A tyrosine stands near the end of one of the target's helices, next to a phenylalanine and just before a short loop. Nearby runs a helical surface of leucines, a methionine and a valine, edged with charged residues. The target is a Na+-translocating membrane potential-generating system MpsC domain-containing protein from Chloroflexota, and the design is a helical minibinder of 65 residues.

Target sequence: MTKKTRSEMEDEFSKAMIRFEKDYFGRGSVEARTYILHDMILVRLRGILTPAEQTLAESREGMLMVKDTRRQLFETARPHLVEMVRQITGARMISLHSDMSTSSGERIVVLIVDTNLSNPG

Starting binder: SRIIKIRIELLRAKVQSSNLDNKDAVRFLYDKAKEVLRMAREAGMPESDIRELERYVRMLRRKLQ

Predicted structure:
């Protein structure tokens, strides 16, 4: 069994996050880009809003509700993210940080792990 | 009632777009549908809104079984 490179982990994480978005939020056009920076896994997800959500987000009330509903659902999926980090990197997830922009249809996810992943052996 | 109408529209959008084979997503939507239905009844929303929400609750309940 060969040790994964940083690039391989980034690619695996991007694919896993696209599937995660589809499984929980239902969109097939999601793009994901992952950057591993020491003990941080940063994922940029684009194209995450459905057309209906985009329309609802045109008002402030709708925007806040879209963000809050997606945040709540994302939190229920936290155990899935814990396992994803373990399976792909072997590291343990310490903390999770995320937010989304309804105007750009993007989500930023930062996962802090217990190991420096930039120098996989 | 405008806030509740937006909640109904968002719930409708999520039911239509979500993977209903994912039980975590279904459980979340089921709980949300019940919450929105309670709010809609308390606010006196039109019967058509109430019936729509009741359909979502019944459908999502079946998906959890």

All the structures and binding effects here come from computation, not from experiment.

In the starting model, the binder's first helix lays I3, I6, R7, E9 and L10 along the target surface around L56 and M65, while R2 and K14 form salt bridges with the target's E61 and E53. The binder's loop and the start of its second helix meet target D23 and Y24, and binder F28 and K32 reach the helix carrying target Q72. Mutations always refer to the binder.

## Round 1: R2H, N22W, K32A

With R2H, N22W and K32A, the design ranks far worse than the start. The original side chains all make polar contacts: R2 with target E61, N22 with the backbone of target D23, and K32 with target Q72. The replacements are poorly suited to repeating them, but the variant has no reliable pose to show which loss matters.

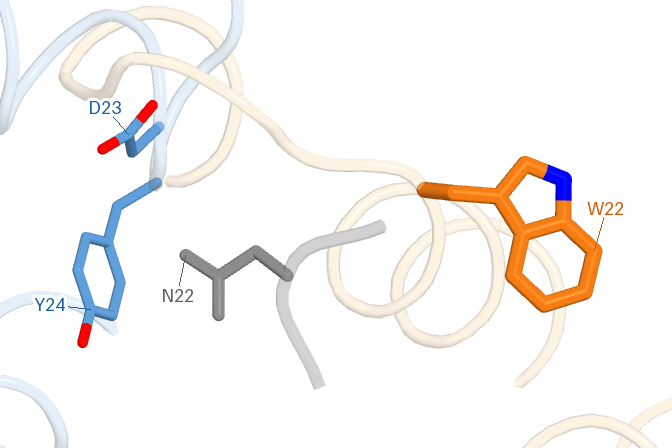
N22W near target D23 and Y24, overlaid on the earlier pose, with the old side chain gray, the new one orange and the target's residues blue. Only one of the repeated predictions is pictured each time, with dashes for its possible hydrogen bonds; the text follows the consensus of the predictions, so the two can differ.

## Round 2: I6A, E9W, K14A

Combining I6A, E9W and K14A makes binding far less likely, by the model, and no dependable complex emerges. Alanine offers little to replace I6 against target M65 and cannot keep K14's salt bridge. Tryptophan adds considerable bulk where E9 rests on target L56. Any of these could contribute.

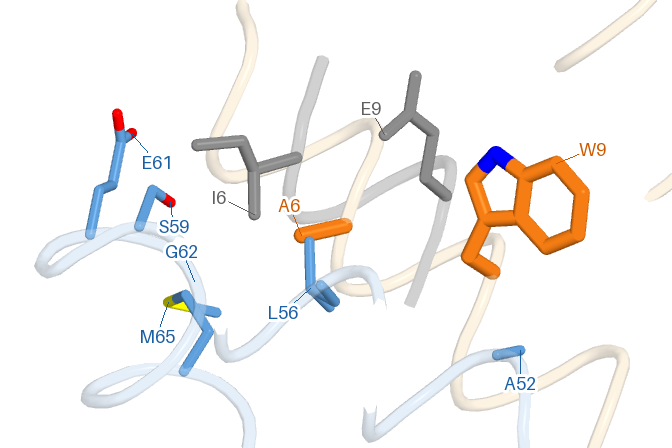
I6A and E9W with target L56, E61, M65 and their neighbours.

## Round 3: E9N, L10Q, A25G

Predicted affinity is far lower for E9N, L10Q and A25G, and the binder's placement becomes uncertain. The original L10 sits among target L56, M65, V66 and T69, a largely nonpolar setting that would poorly satisfy a glutamine amide. That is a plausible cause, though N9 also shortens a contacting side chain and G25 may loosen the second helix.

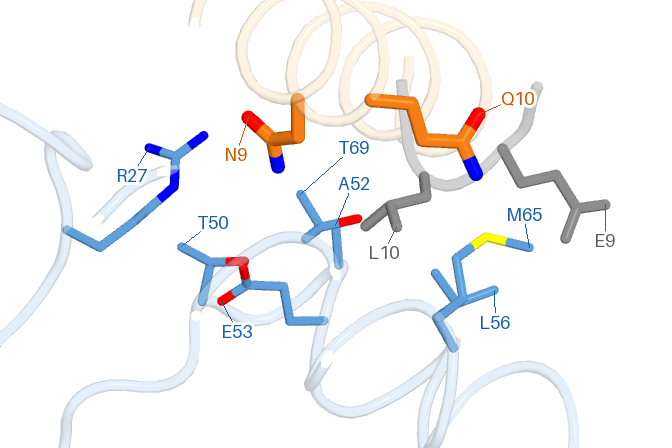
L10Q and E9N with target residues including E53, L56, M65 and T69.

## Round 4: R2L, E9N, L10F

R2L, E9N and L10F together rank far worse, again without a trustworthy pose. Phenylalanine keeps position 10 hydrophobic, but its rigid ring may not fit the space leucine fills. The charge that pairs with target E61 disappears at the same time, so the ring cannot be judged alone.

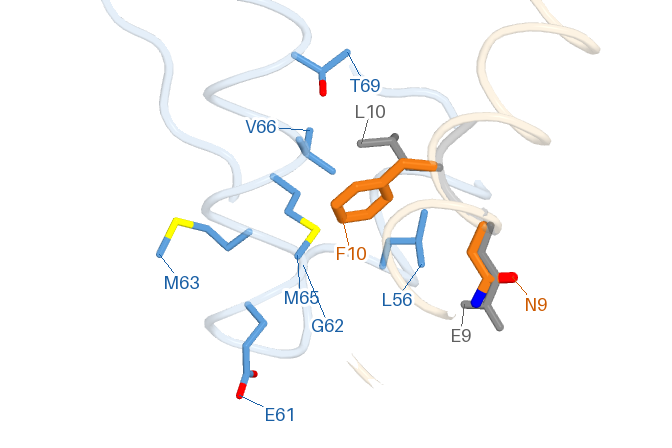
L10F and E9N overlaid on the earlier pose, near target L56, M65, V66 and T69.

## Round 5: R2Y, I6L, F28Y

For R2Y, I6L and F28Y, the model finds binding far less likely and settles on no clear arrangement. Leucine is a modest change against target M65. The tyrosines, however, remove R2's charge and add a hydroxyl to the ring lying on target T69, Q72 and L73. The start remains the running best.

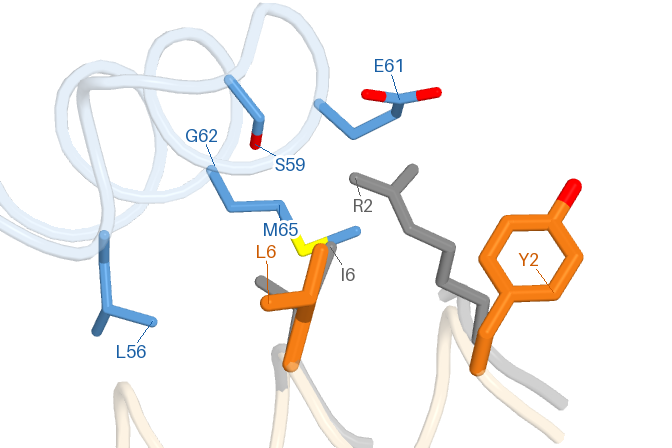
I6L and R2Y overlaid on the earlier pose, beside target L56, E61 and M65.

## Round 6: I6M, S18L, A25V

I6M, S18L and A25V raise predicted affinity. Where I6 touches only target M65, the longer methionine also reaches L56 and E61. In the loop, L18 lies against target F25, whereas serine merely grazes G26, and on the second helix V25 firms up a faint contact with target Y24.

Binder I3 loses M65 and E9 loses L56, but the added nonpolar packing appears to outweigh that. The mutations share the credit, and all are carried into the new running best.

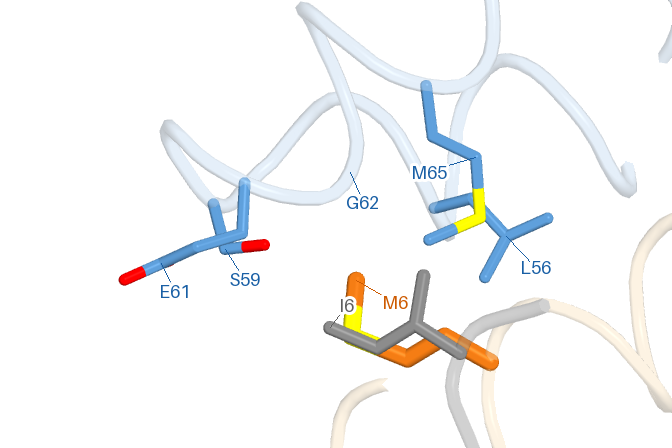
I6M with target L56, S59, E61, G62 and M65.

## Round 7: M6Y

On its own, M6Y ranks worse than the running best. Tyrosine keeps target E61 and M65 but gives up L56, even as binder I3 regains M65. A flexible chain probably follows this surface better than a flat ring does.

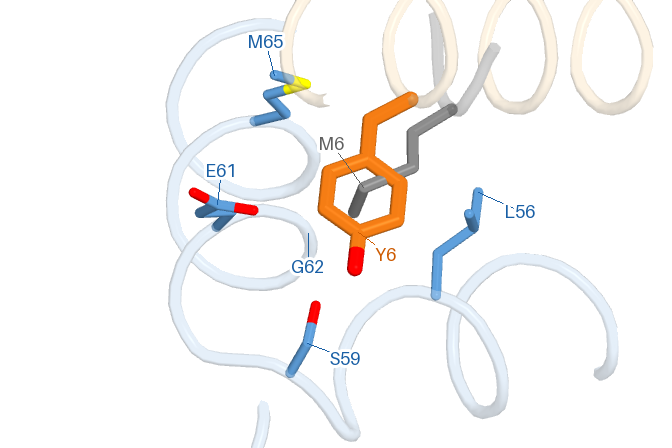
M6Y with target L56, E61, M65 and their neighbours.

## Round 8: R2K, V25M, F28L

R2K, V25M and F28L leave predicted affinity far lower. Although lysine keeps the positive charge, it makes no lasting contact with target E61. L28 retains target Q72 and L73 but loses T69. M25 extends to target L73, T76 and A77, while binder D24 stops packing against target Y24. The methionine's extra reach does not rescue this combination.

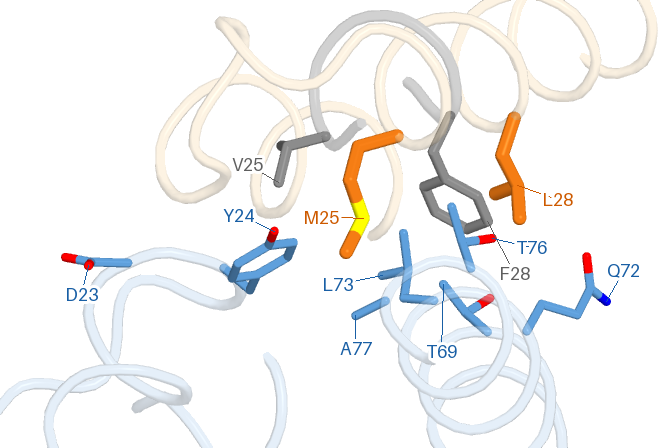
F28L and V25M with target Y24, T69, Q72, L73 and T76.

## Round 9: R2E, I3E, L10M

The design carrying R2E, I3E and L10M ranks worse. The salt bridge to target E61 is gone, and E3 puts a negative charge close to that same glutamate, which should repel it. M10 keeps target L56 and M65 and exchanges T69 for V66. The charges look the likelier problem, though they are not tested separately.

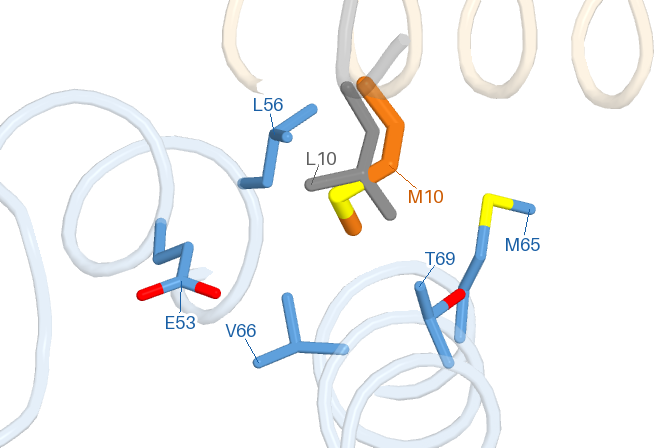
L10M with target E53, L56, M65, V66 and T69.

## Round 10: K14L

K14L alone makes the design more likely to bind, by the model. The lysine on the first helix pairs with target E53, but also sits near the positive R70. Leucine only brushes E53, T69 and R70, while binder L18 gains target L73 and F28 gains T76.

Removing the repulsion, or the cost of partly burying a charge, may let the binder settle closer. A salt bridge has to be weighed with its neighbours. L14 joins the running best.

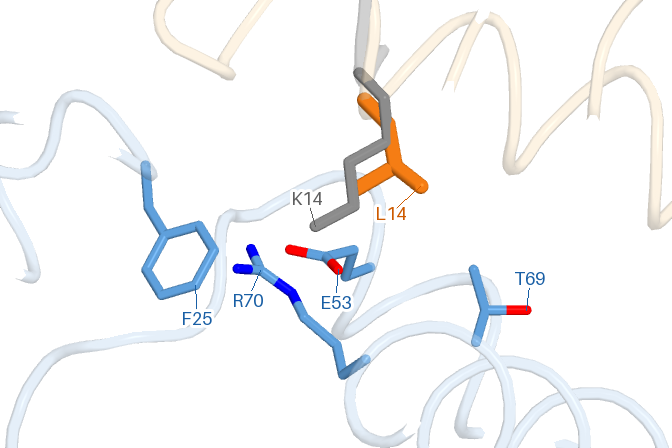
K14L with target F25, E53, T69 and R70.

## Round 11: K5G, N19K, K32R

Predicted affinity is higher with K5G, N19K and K32R. In the loop, K19 gives up asparagine's hydrogen bond to the target D23 backbone but lies along D23, Y24, F25 and G26, and its own backbone now bonds to F25 instead of Y24. Binder N22 shifts its hydrogen bond from the backbone of target D23 to that of Y24.

On the second helix, arginine's broader polar tip bonds to target T69 as well as Q72. Position 5 has no stable target contact either way. The loop and the arginine are both plausible sources of the gain, and all three mutations are carried forward.

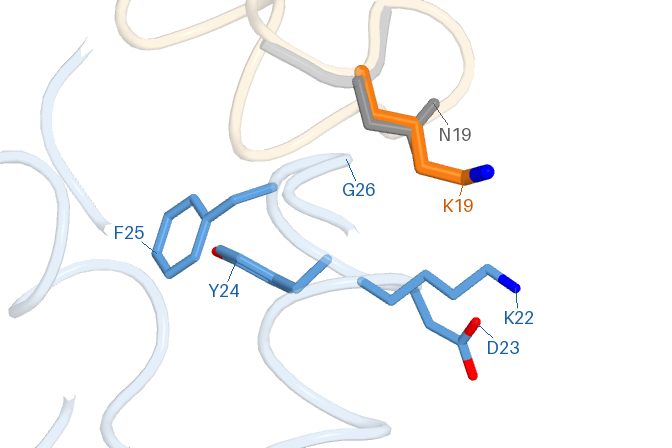
N19K with target K22, D23, Y24, F25 and G26.

## Round 12: E9R, L14F, F28Y

E9R, L14F and F28Y rank far below the running best. Locally, much looks favorable: F14 packs against target E53, T69 and R70, and Y28 adds a hydrogen bond to Q72. But R9 hardly reaches target L56, binder L10 loses E53, and K19 loses its packing on Y24 and F25. The added bulk may shift the binder enough to disturb the loop.

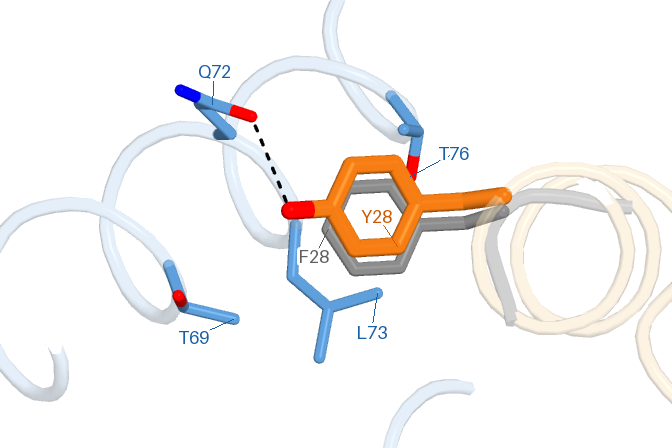
F28Y with target T69, Q72, L73 and T76.

## Round 13: R2L, R7S, R32V

By the model, R2L, R7S and R32V make binding far less likely, and the pose is unresolved. Leucine cannot form a salt bridge with target E61, serine is probably too short to cover M65, and valine's side chain cannot hydrogen-bond to T69 or Q72. Their separate costs are unknown.

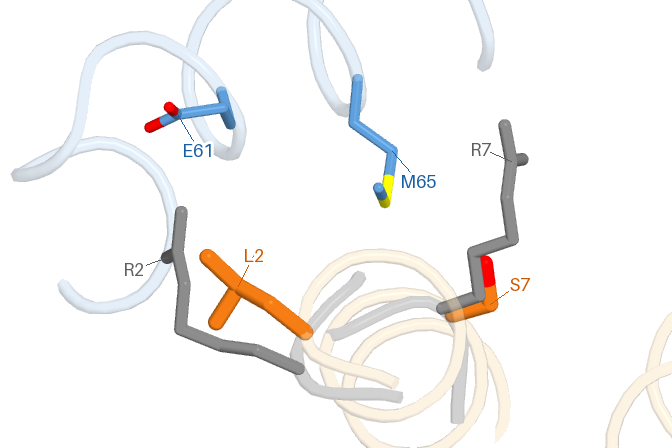
R2L and R7S overlaid on the earlier pose, beside target E61 and M65.

## Round 14: L10M, K19E, D24N

With L10M, K19E and D24N, predicted affinity falls steeply. M10 keeps leucine's partners, and N24 gains a hydrogen bond to target Y24. The visible losses are in the loop: E19 retains only target G26, with no backbone bond to F25, and binder N22 loses its hydrogen bond too. An acid may be unwelcome so near target D23.

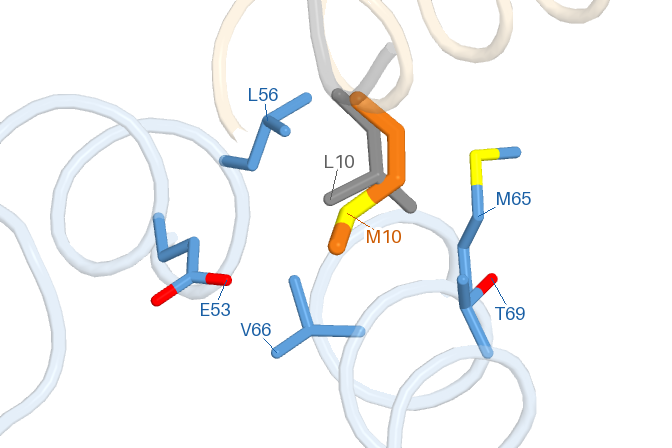
L10M with target E53, L56, M65, V66 and T69.

## Round 15: M6Q, E9A, N22D

M6Q, E9A and N22D produce a design that ranks far worse. Q6 gains a hydrogen bond to target S59 but loses E61, while A9 still touches L56. D22 stays against target Y24 without bonding to its backbone. Binder I3 and L10 lose contacts as well, and K19 loses its backbone bond to target F25, suggesting a looser fit across the interface.

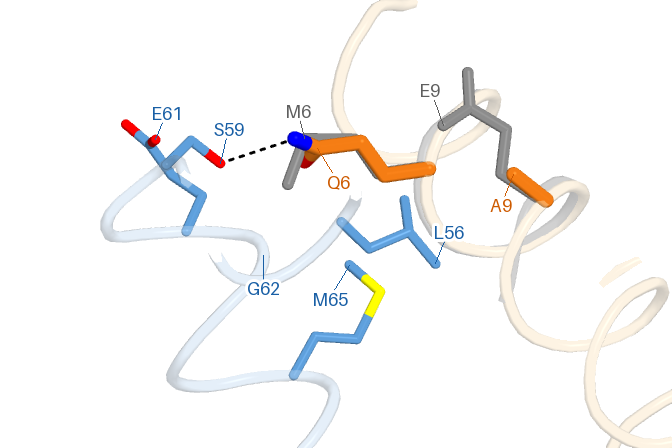
M6Q and E9A with target L56, S59, E61, G62 and M65.

## Round 16: M6E

The single mutation M6E gives far lower predicted affinity. Glutamate still touches target L56 and M65 but no longer E61. A carboxylate probably suits neither the nonpolar patch nor its acidic neighbour. The effect reaches the binder's loop, where K19 loses target F25 and N22 loses its bond to the Y24 backbone.

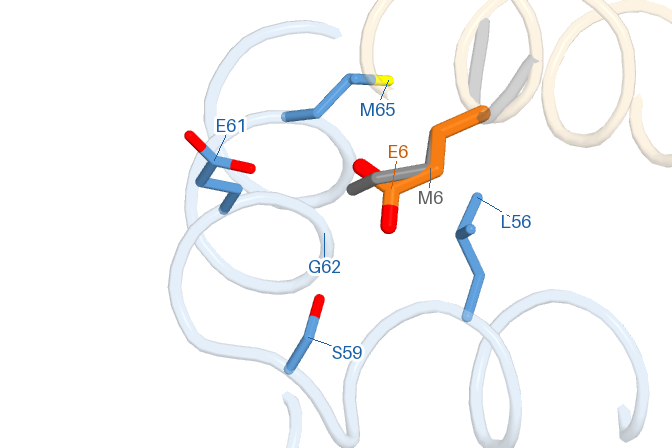
M6E with target L56, E61, M65 and their neighbours.

## Round 17: S17D, L18R, N22M

S17D, L18R and N22M leave the design far less likely to bind, by the model, with no convincing pose. Arginine brings charge to the spot where L18 nestles against target F25 and L73, and methionine cannot reproduce N22's hydrogen bond. D17 adds another charge where serine only skims the target. The variant does not separate these effects.

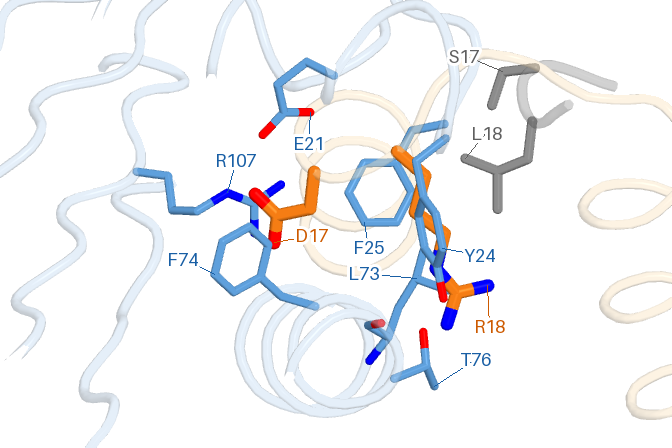
L18R and S17D overlaid on the earlier pose, near target Y24, F25, L73 and F74.

## Round 18: D24P

D24P ranks about the same as the running best. Aspartate packs against target Y24, whereas proline only grazes Y24 and T76. Proline is often tolerated at the start of a helix, and the lost packing seems to matter little. The running best keeps D24.

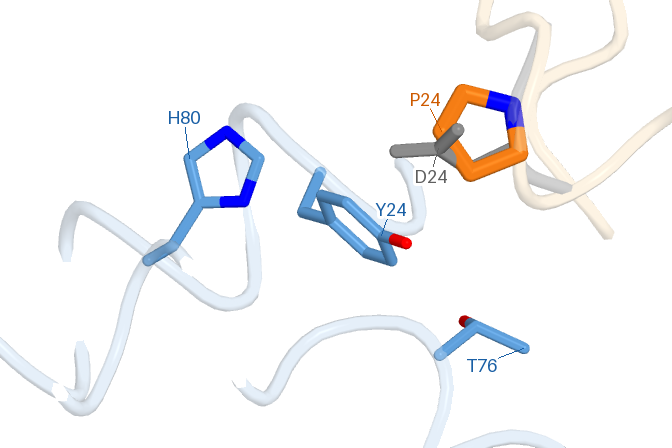
D24P with target Y24, T76 and H80.

## The final design

The best design overall comes from round 11. It carries K5G, I6M, K14L, S18L, N19K, A25V and K32R, ranks far better than the start, and has a confidently predicted interface.

Final binder: SRIIGMRIELLRALVQSLKLDNKDVVRFLYDRAKEVLRMAREAGMPESDIRELERYVRMLRRKLQ

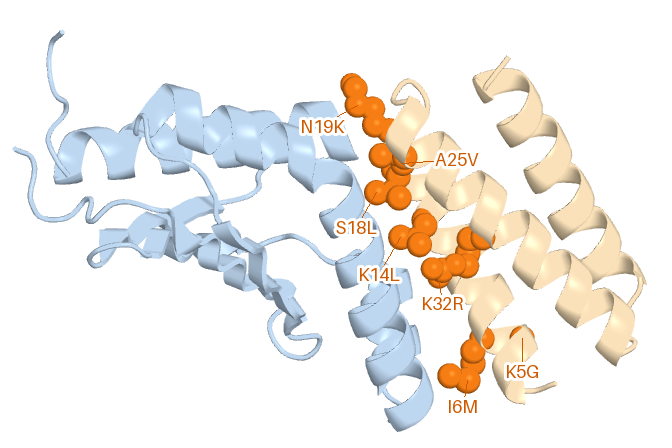
The final complex, with the target pale blue, the binder pale orange and the side chains that differ from the start as orange spheres.

## What this target wants

The predictions favor flexible, nonpolar side chains over target L56 and M65, with methionine at binder position 6 and leucine at 10. Tyrosine or glutamate at 6 is enough to lower predicted affinity. Beside target E61, they favor keeping R2 and avoiding acids, although R2 is only ever changed along with other residues. Between target E53 and R70, leucine at 14 is preferred to lysine.

Around target Y24 and F25, the favored arrangement combines nonpolar L18 and V25 with a loop in which K19 and N22 hydrogen-bond to the target's backbone. Along target T69, Q72 and L73, it has F28 for packing and R32 for hydrogen bonds. These preferences come from combined mutations and are less certain, while position 24 tolerates at least proline. The predictions argue against putting charge on the nonpolar patches, and against gaining a local contact at the expense of the loop's hold on target Y24 and F25.